# Minibinder design against a Paracoccus TIM barrel protein

The target is a xylose isomerase-like TIM barrel domain-containing protein from Paracoccus.

Target sequence: MVERILTLHQLSLRDTDPMALVHTAAATGFPFVTVFLHPPAPQLDIFPRLLPGAPTRAFAQALRADGVQVHNIEALPFSSRTDPADYLQVLDHAAEIGARRTTVLIYDRDLARASDRLSQTCDAAAARGIALSIEFMAFSSLSTVGEAADFVRQNGHANLSLLVDPLHLARTGGSPAQLGPLADTIGALQFCDAMLATPEDAFREAVEDRAIPGEGELPLQALLDATDPGLPLDVEVPMLRLQKQGLDPVARAQLLKRALQHYRL

Starting binder: DEELLKELKELAKKLLRKYLEALESGDSEKIKEANQNRREDARKYLEKKGDNDAESEVVIQFLIYEAKESGEVEEFINS

Modelled complex:
């Protein structure tokens, strides 16, 4: 039986901070976390980030004390304005906390420029033992899984792959059936649910209020069955509605952990 | 960066005014269309400005989202 890297994403607990994320993961049986080190866009610096220095030292102590590891960090956006040299410090920070992967967001519509700049970051990440995974989505320059897979293959770096989020797969017209032929490009999965109907506000859905696995209509078991069972699985389920109803972080993460029991991971 | 954010705020206000007009109409189909076309409308405007970047569209979406969720749409538009 393959042991899967099971990760609690910080966006599942938006009202918390990195320390609370670690303690919640430990209390609910998630061995790994995804933490924010860098905003997904400069003007969107609203997610509590782990700051370097004393906060990172305290965080590292908590990881050891609670038996929790960092798998992934958020996030390295690549826009028309991106200088990859600015990401060296972020990669040093990621390495300091033991991260193995970094989420990449491609916003630059000049894909040749984006690929060239990303190659520099791939080299820097490889030197630190870090892989990069591109999250395609309707909100980025790489909307579909096919476009993102082509980009990864054309770039060619060994530590570059796709991060498949079932929400973004569905909202860009994709399905698990596409993933088998793309297996060589896929390095990680996210896990959440949603209704199949088009949401009134797709941005709000993605960032604030997704469904707990099993409470929506996304083909989640098909996603797992179509991909390598060795891939890391990152549970990203922002639950603003439950948060506003007063359900605390541990209780929300427990719901996620219980929902996973219904799947063959 | 500050100059870019200022421009993005002005575009977000323009798109929000369009949404408010749809709300005042009371027509559920117009309201749905205003929400659904928001990203495409932002894209078209940014292309005219020569912005070749999806990041600006994401920032505009977020600014509109914050104004709507805070209940401060009128204050944001008039700021």
């Amino acid at each position: 039986m393959v042991e899967r890297i099971l990760t609690l994403h910080q966006l599942s607990l938006r009202d918390t901070d990195p320390m609370a994320l670690v303690h919640t993961a430990a209390a609910t049986g998630f061995p790994f976390v995804t933490v924010f080190l860098h905003p997904p866009a400069p003007q969107l610096d609203i997610f509590p980030r782990l700051l370097p220095g004393a906060p990172t030292r305290a965080f590292a102590q908590a990881l050891r004390a609670d038996g929790v590891q960092v798998h992934n960090i958020e996030a390295l956006p690549f826009s028309s304005r991106t200088d990859p040299a600015d990401y060296l410090q972020v990669l040093d920070h990621a390495a300091e906390i033991g991260a193995r992967r970094t989420t990449v967001l491609i916003y630059d519509r000049d894909l040749a420029r984006a690929s060239d700049r990303l190659s520099q970051t791939c080299d820097a990440a490889a030197a630190r033992g870090i892989a990069l995974s591109i999250e395609f989505m309707a909100f980025s320059s790489l909307s579909t899984v096919g476009e993102a897979a082509d980009f990864v293959r054309q770039n060619g770096h060994a530590n570059l792959s796709l991060l498949v989020d079932p929400l973004h797969l569905a909202r860009t017209g994709g399905s698990p059936a596409q993933l088998g032929p793309l297996a060589d490009t896929i390095g990680a999965l996210q896990f959440c649910d949603a209704m199949l109907a088009t949401p009134e506000d797709a941005f709000r859905e993605a960032v604030e209020d997704r469904a707990i696995p099993g409470e929506g209509e996304l083909p989640l078991q098909a996603l797992l069955d179509a991909t390598d069972p060795g891939l890391p699985l990152d549970v990203e389920v922002p639950m603003l509605r439950l948060q506003k109803q007063g359900l605390d972080p541990v209780a929300r993460a427990q719901l996620l952990k219980r929902a996973l029991q219904h799947y063959r991971l | 960066d500050e100059e870019l954010l200022k421009e993005l705020k002005e575009l977000a206000k323009k798109l929000l005014r369009k949404y408010l007009e749809a709300l005042e109409s009371g027509d559920s189909e117009k309201i749905k269309e205003a929400n659904q076309n928001r990203r495409e409308d932002a894209r078209k405007y940014l292309e005219k400005k020569g912005d070749n970047d999806a990041e600006s569209e994401v920032v505009i979406q977020f600014l509109i989202y914050e104004a709507k969720e805070s209940g401060e749409v009128e204050e944001f538009i008039n700021s």

All structures and binding outcomes here come from computation, and nothing has been measured.

## Helices 2 and 3 and the connecting loop

Trial 1 makes two swaps in the binder: Arg38Thr in helix 2 and Gln61Met in helix 3. Arg38 forms a salt bridge with target Asp201, and Gln61 rests on target Phe203. The predicted effect is positive, and this becomes the parent sequence. Thr38 has no lasting contact, while Met61 touches both Phe139 and Phe203 of the target. A flexible, nonpolar side chain probably suits these rings.

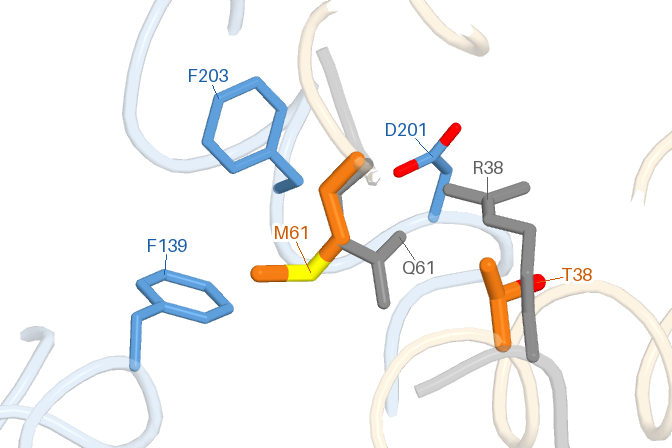
Gln61Met and Arg38Thr with target Phe139, Asp201 and Phe203, showing old side chains in gray, new ones in orange and target residues in blue. Throughout, dashed lines are the polar contacts of just the one model drawn; the text follows the consensus of the predictions, so the two can differ.

Trial 2 pairs Asn52Asp with Ala54Pro. Loop residue Asn52 grazes target Arg109, while Ala54 in helix 3 nestles against target Tyr107 and Ser140 and shares a backbone hydrogen bond with Tyr107. The pair is predicted to impair binding sharply. Asp52 gains a backbone bond to Arg109, but Pro54 loses the one to Tyr107, plausibly because proline has no amide hydrogen.

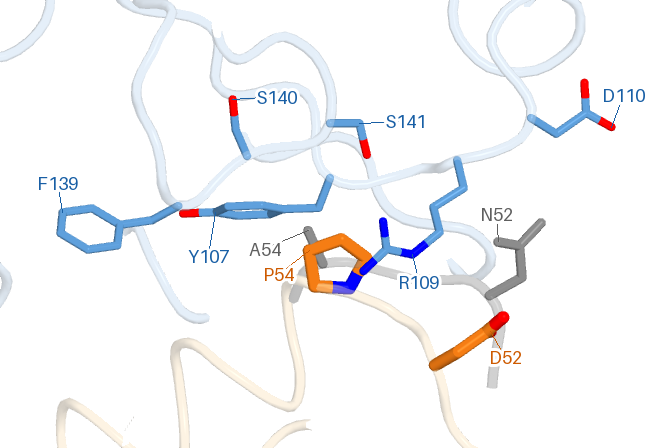
Ala54Pro and Asn52Asp near target Tyr107, Arg109 and Ser140.

Trial 3 tests Glu55Trp and Glu69Tyr in helix 3. The glutamates form salt bridges with target Arg81 and Lys244, respectively. The predicted effect is strongly negative. Trp55 keeps contact with target Pro42, Ser79 and Tyr107, and Tyr69 finds no regular partner. Both bridges disappear, and the one to Arg81 may matter more.

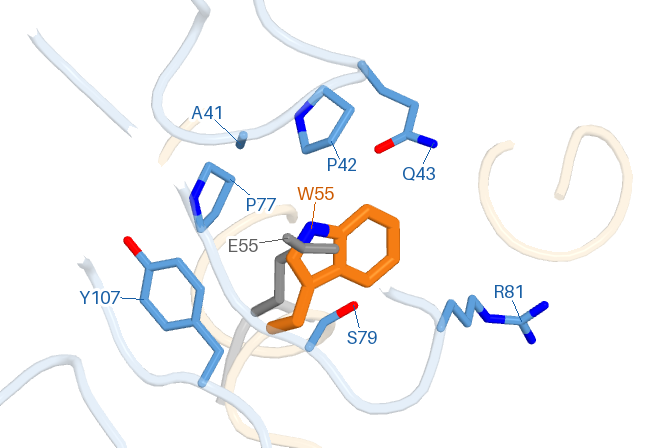
Glu55Trp among target Pro42, Ser79, Arg81 and Tyr107.

Trial 4 combines Arg39Lys in helix 2 with Asn52Glu. Arg39 hydrogen-bonds to the backbone of target Ala138 and lies near Arg109, which Asn52 brushes. These swaps are predicted to impair binding. Lys39 keeps the bond, and Glu52 gains a salt bridge to target Arg113. However, binder Asp53 now sits near target Asp108, so repulsion may offset the gain.

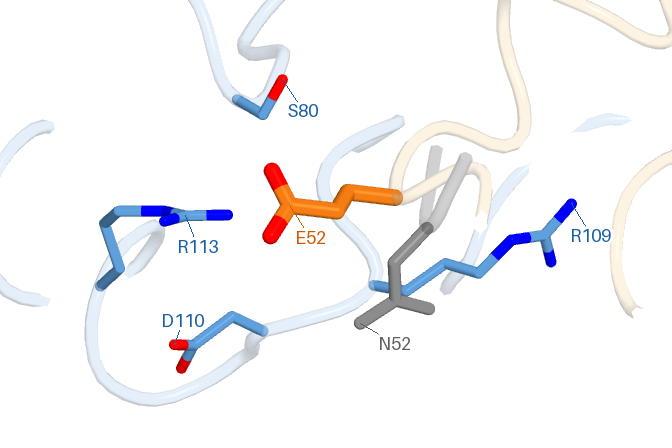
Asn52Glu with target Ser80, Arg109 and Arg113.

## The aromatic patch and helix 2

Trial 5 introduces Arg39Gln and Phe62Trp. Arg39 bonds to target Ala138, and Phe62 in helix 3 lies against target Gln43, Leu44, Ile46 and Phe203. The pair is predicted to improve binding greatly and is carried forward. Gln39 keeps the bond, touches target Phe139 and removes a positive charge near target Arg109. Trp62 leaves Gln43 but reaches target Phe47 and Val207. Reduced repulsion, fuller hydrophobic packing or both could be responsible.

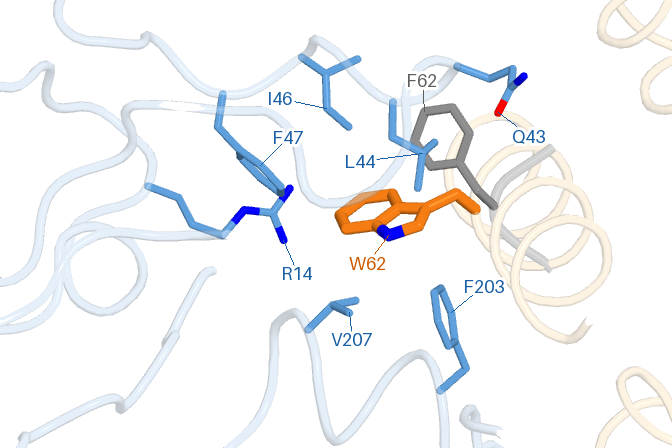
Phe62Trp with target Leu44, Ile46, Phe47, Phe203 and Val207.

Trial 6 makes Asp27Ser in a loop, plus Ala34Val and Glu40Lys in helix 2. None of the old residues consistently touches the target. The predicted effect is positive, and the swaps join the parent sequence. The new residues also stay clear, although binder Gln36 gains a hydrogen bond to the backbone of target Pro199. Any benefit is probably indirect.

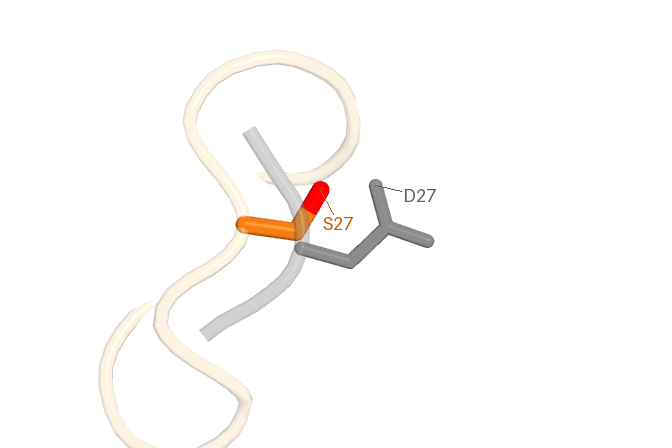
Asp27Ser, with no target residue near enough to draw.

Trial 7 brings together Ile31Val, Gln39Leu and Ala54Leu. On the target, Ile31 skims Glu200, Gln39 bonds to Ala138, and Ala54 meets Tyr107 and Ser140. A large negative effect is predicted. Val31 and Leu54 keep similar contacts, but Leu39 cannot make the side-chain hydrogen bond. Binder Glu57 also loses its salt bridge to target Arg109, perhaps through crowding by Leu54.

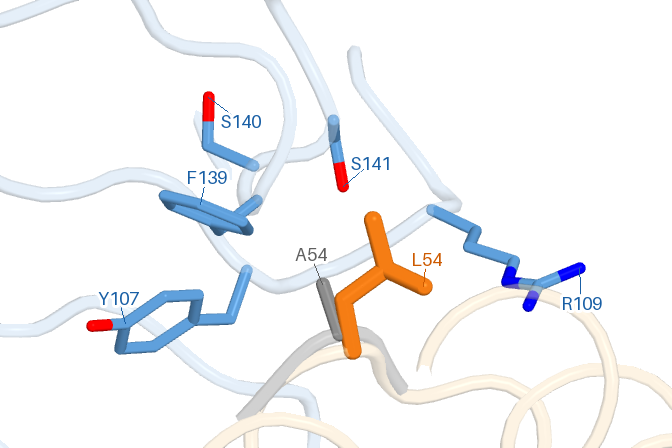
Ala54Leu beside target Tyr107, Arg109 and Ser140.

Trial 8 restores starting residues through Gln39Arg, Met61Gln and Trp62Phe. Gln39 and Met61 both touch target Phe139, and Trp62 spans the hydrophobic patch around target Phe203. The reversal is predicted to impair binding severely. Arg39 keeps the glutamine's contacts, but Gln61 loses Phe139, and Phe62 loses target Phe47 and Val207. Thinner nonpolar coverage and the restored charge may both contribute.

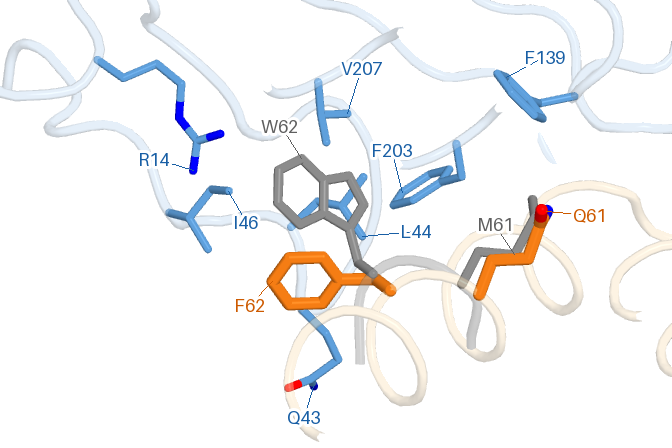
Trp62Phe and Met61Gln near target Leu44, Ile46, Phe139, Phe203 and Val207.

## The start of helix 3

Trial 9 tests Ala54Phe with Glu57Arg. Ala54 sits against target Tyr107 and Ser140, and Glu57 pairs with target Arg109. The predicted effect is strongly negative. Phe54 additionally reaches target Arg109, Phe139 and Ser141, but Arg57 turns an attraction into a likely repulsion. Binder Gln39 also loses its bond to target Ala138.

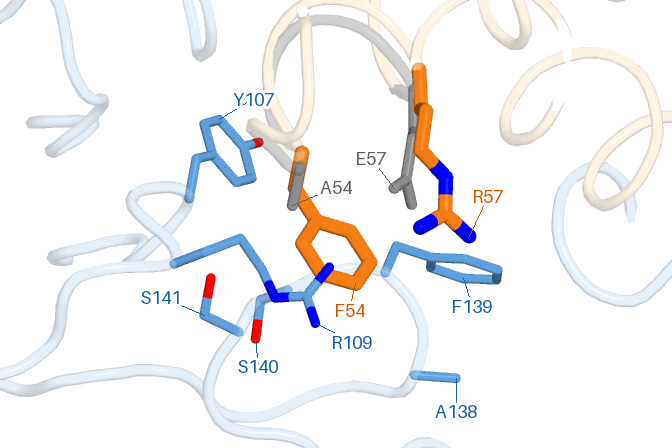
Ala54Phe and Glu57Arg with target Tyr107, Arg109, Phe139 and Ser140.

Trial 10 combines Asn35Leu, Ala54Gln and Glu57Met. On the target, Asn35 hydrogen-bonds to Glu200, Ala54 to Tyr107, and Glu57 bridges to Arg109. The set is predicted to impair binding greatly. Gln54 bonds to the backbone of target Phe139, and Met57 touches that residue, while Leu35 merely leans on Glu200. These gains apparently cannot replace the lost hydrogen bond and salt bridge.

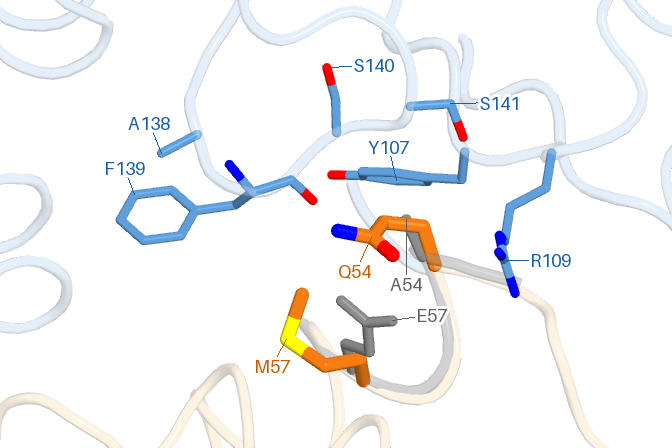
Ala54Gln and Glu57Met near target Tyr107, Arg109 and Phe139.

Trial 11 makes Ala54Val and Glu57Gly, again changing the partners of target Tyr107 and Arg109. Here the predicted effect is large and negative. Val54 touches both but loses the backbone bond, and Gly57 makes no lasting contact. Branched valine and flexible glycine may also unsettle the helix.

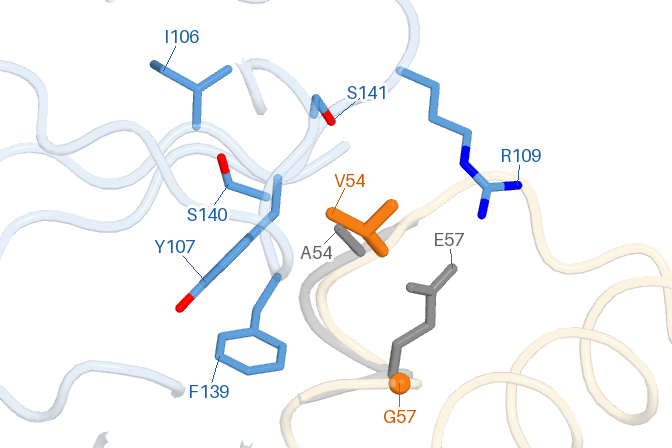
Ala54Val and Glu57Gly beside target Tyr107, Arg109 and Ser140.

## Along helix 3 and its neighbors

Trial 12 introduces Asn52Thr, Trp62Gln and Glu69Ala. On the target, Asn52 brushes Arg109, Trp62 covers the hydrophobic patch, and Glu69 contacts Leu240 and Lys244. The predicted effect is neutral, so the parent sequence stays. Thr52 gains a backbone bond to Arg109, Gln62 still touches target Leu44, Ile46 and Phe203, and Ala69 disengages. Tryptophan and the Lys244 bridge thus seem dispensable, unless Thr52 compensates.

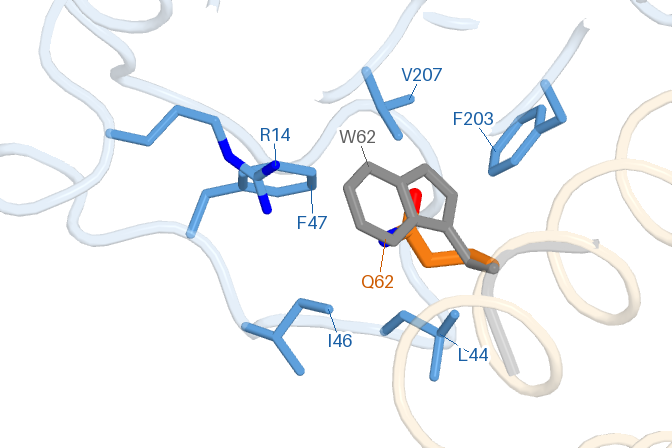
Trp62Gln with target Leu44, Ile46, Phe47 and Phe203.

Trial 13 pairs Asp53Tyr with Val59Pro. Loop residue Asp53 hydrogen-bonds to the side chain and backbone of target Ser80, and Val59 touches target Gln43 and Leu44. The swaps are predicted to impair binding sharply. Tyr53 loses hold of the target, and binder Ala54 loses its bond to Tyr107. Pro59 retains the valine's contacts but may distort helix 3.

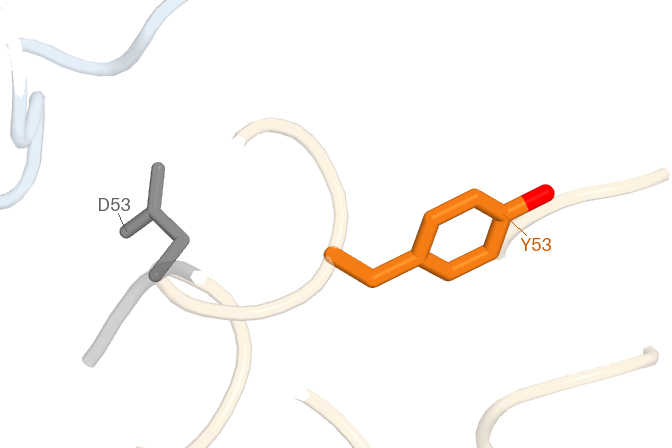
Asp53Tyr, with the old binder laid onto the new pose and no target residue near enough to draw.

Trial 14 combines Gln39Arg and Ala54Phe, whose old residues bond to target Ala138 and Tyr107, respectively. The predicted effect is strongly negative. Both bonds survive and Phe54 touches more of the target, yet binder Glu57 loses its bridge to Arg109. That bridge disappears with every replacement of Ala54, suggesting limited room, though none is tested alone.

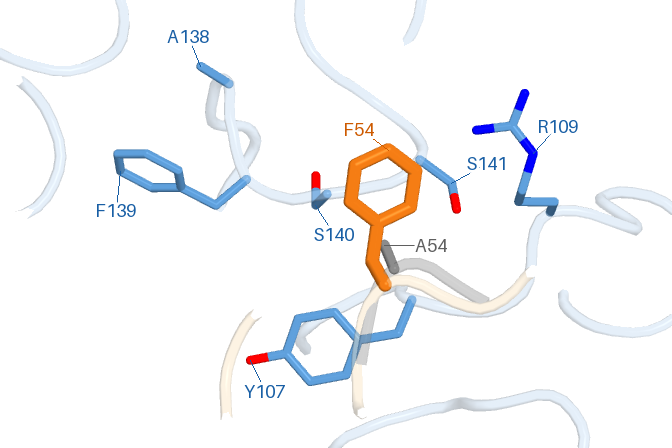
Ala54Phe among target Tyr107, Arg109, Phe139, Ser140 and Ser141.

Trial 15 makes Leu4Asp in helix 1 and Glu69Lys. Leu4 rests on target Arg81, and Glu69 contacts target Leu240 and Lys244. Predicted binding is essentially unchanged, and neither swap is kept. Asp4 disengages, while Lys69 keeps Leu240, loses the salt bridge and sits near target Arg14. Both positions appear tolerant.

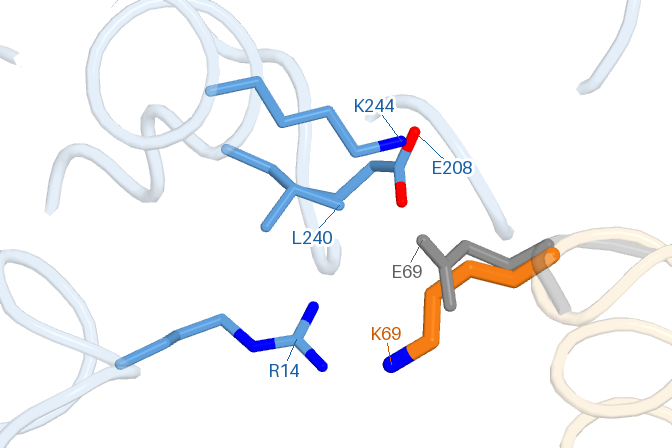
Glu69Lys near target Arg14, Leu240 and Lys244.

## What the target wants

The best design comes from trial 6 and is predicted to bind much better than the starting binder. It carries Asp27Ser, Ala34Val, Arg38Thr, Arg39Gln, Glu40Lys, Gln61Met and Phe62Trp.

Final binder: DEELLKELKELAKKLLRKYLEALESGSSEKIKEVNQNTQKDARKYLEKKGDNDAESEVVIMWLIYEAKESGEVEEFINS

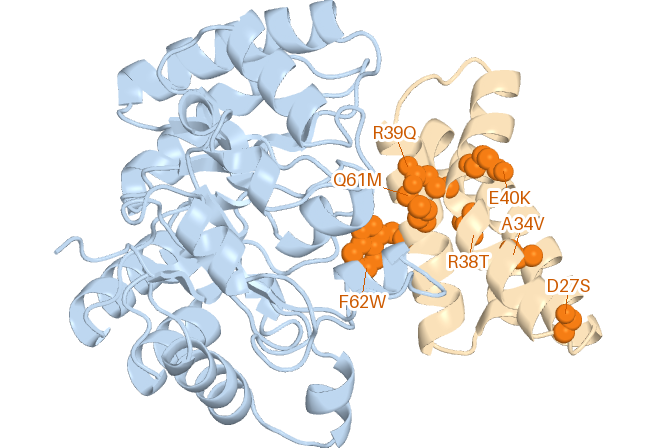
The final complex, with the target pale blue, the binder pale orange and side chains that differ from the start as orange spheres.

Because swaps come in groups, individual preferences are inferences. The predictions favor a small residue at binder position 54, with its backbone bonded to target Tyr107. Around it they favor acidic side chains: Asp53 for target Ser80, Glu55 for target Arg81 and Glu57 for target Arg109.

Further along helix 3, they favor nonpolar Met61 against target Phe139 and Phe203, and Trp62 on the neighboring hydrophobic patch, although glutamine is tolerated at 62 in one combination. Binder Tyr65, never varied, also lies against Phe203 and hydrogen-bonds to target Arg14 and Glu208. In helix 2, the neutral amides Asn35 and Gln39 suit target Glu200 and the Ala138 backbone. Binder positions 4 and 69 look more forgiving.

The predictions argue against bulk at binder position 54, proline in helix 3, added positive charge near target Arg109, and trading the polar contacts at 53, 55 and 57 for larger hydrophobic side chains.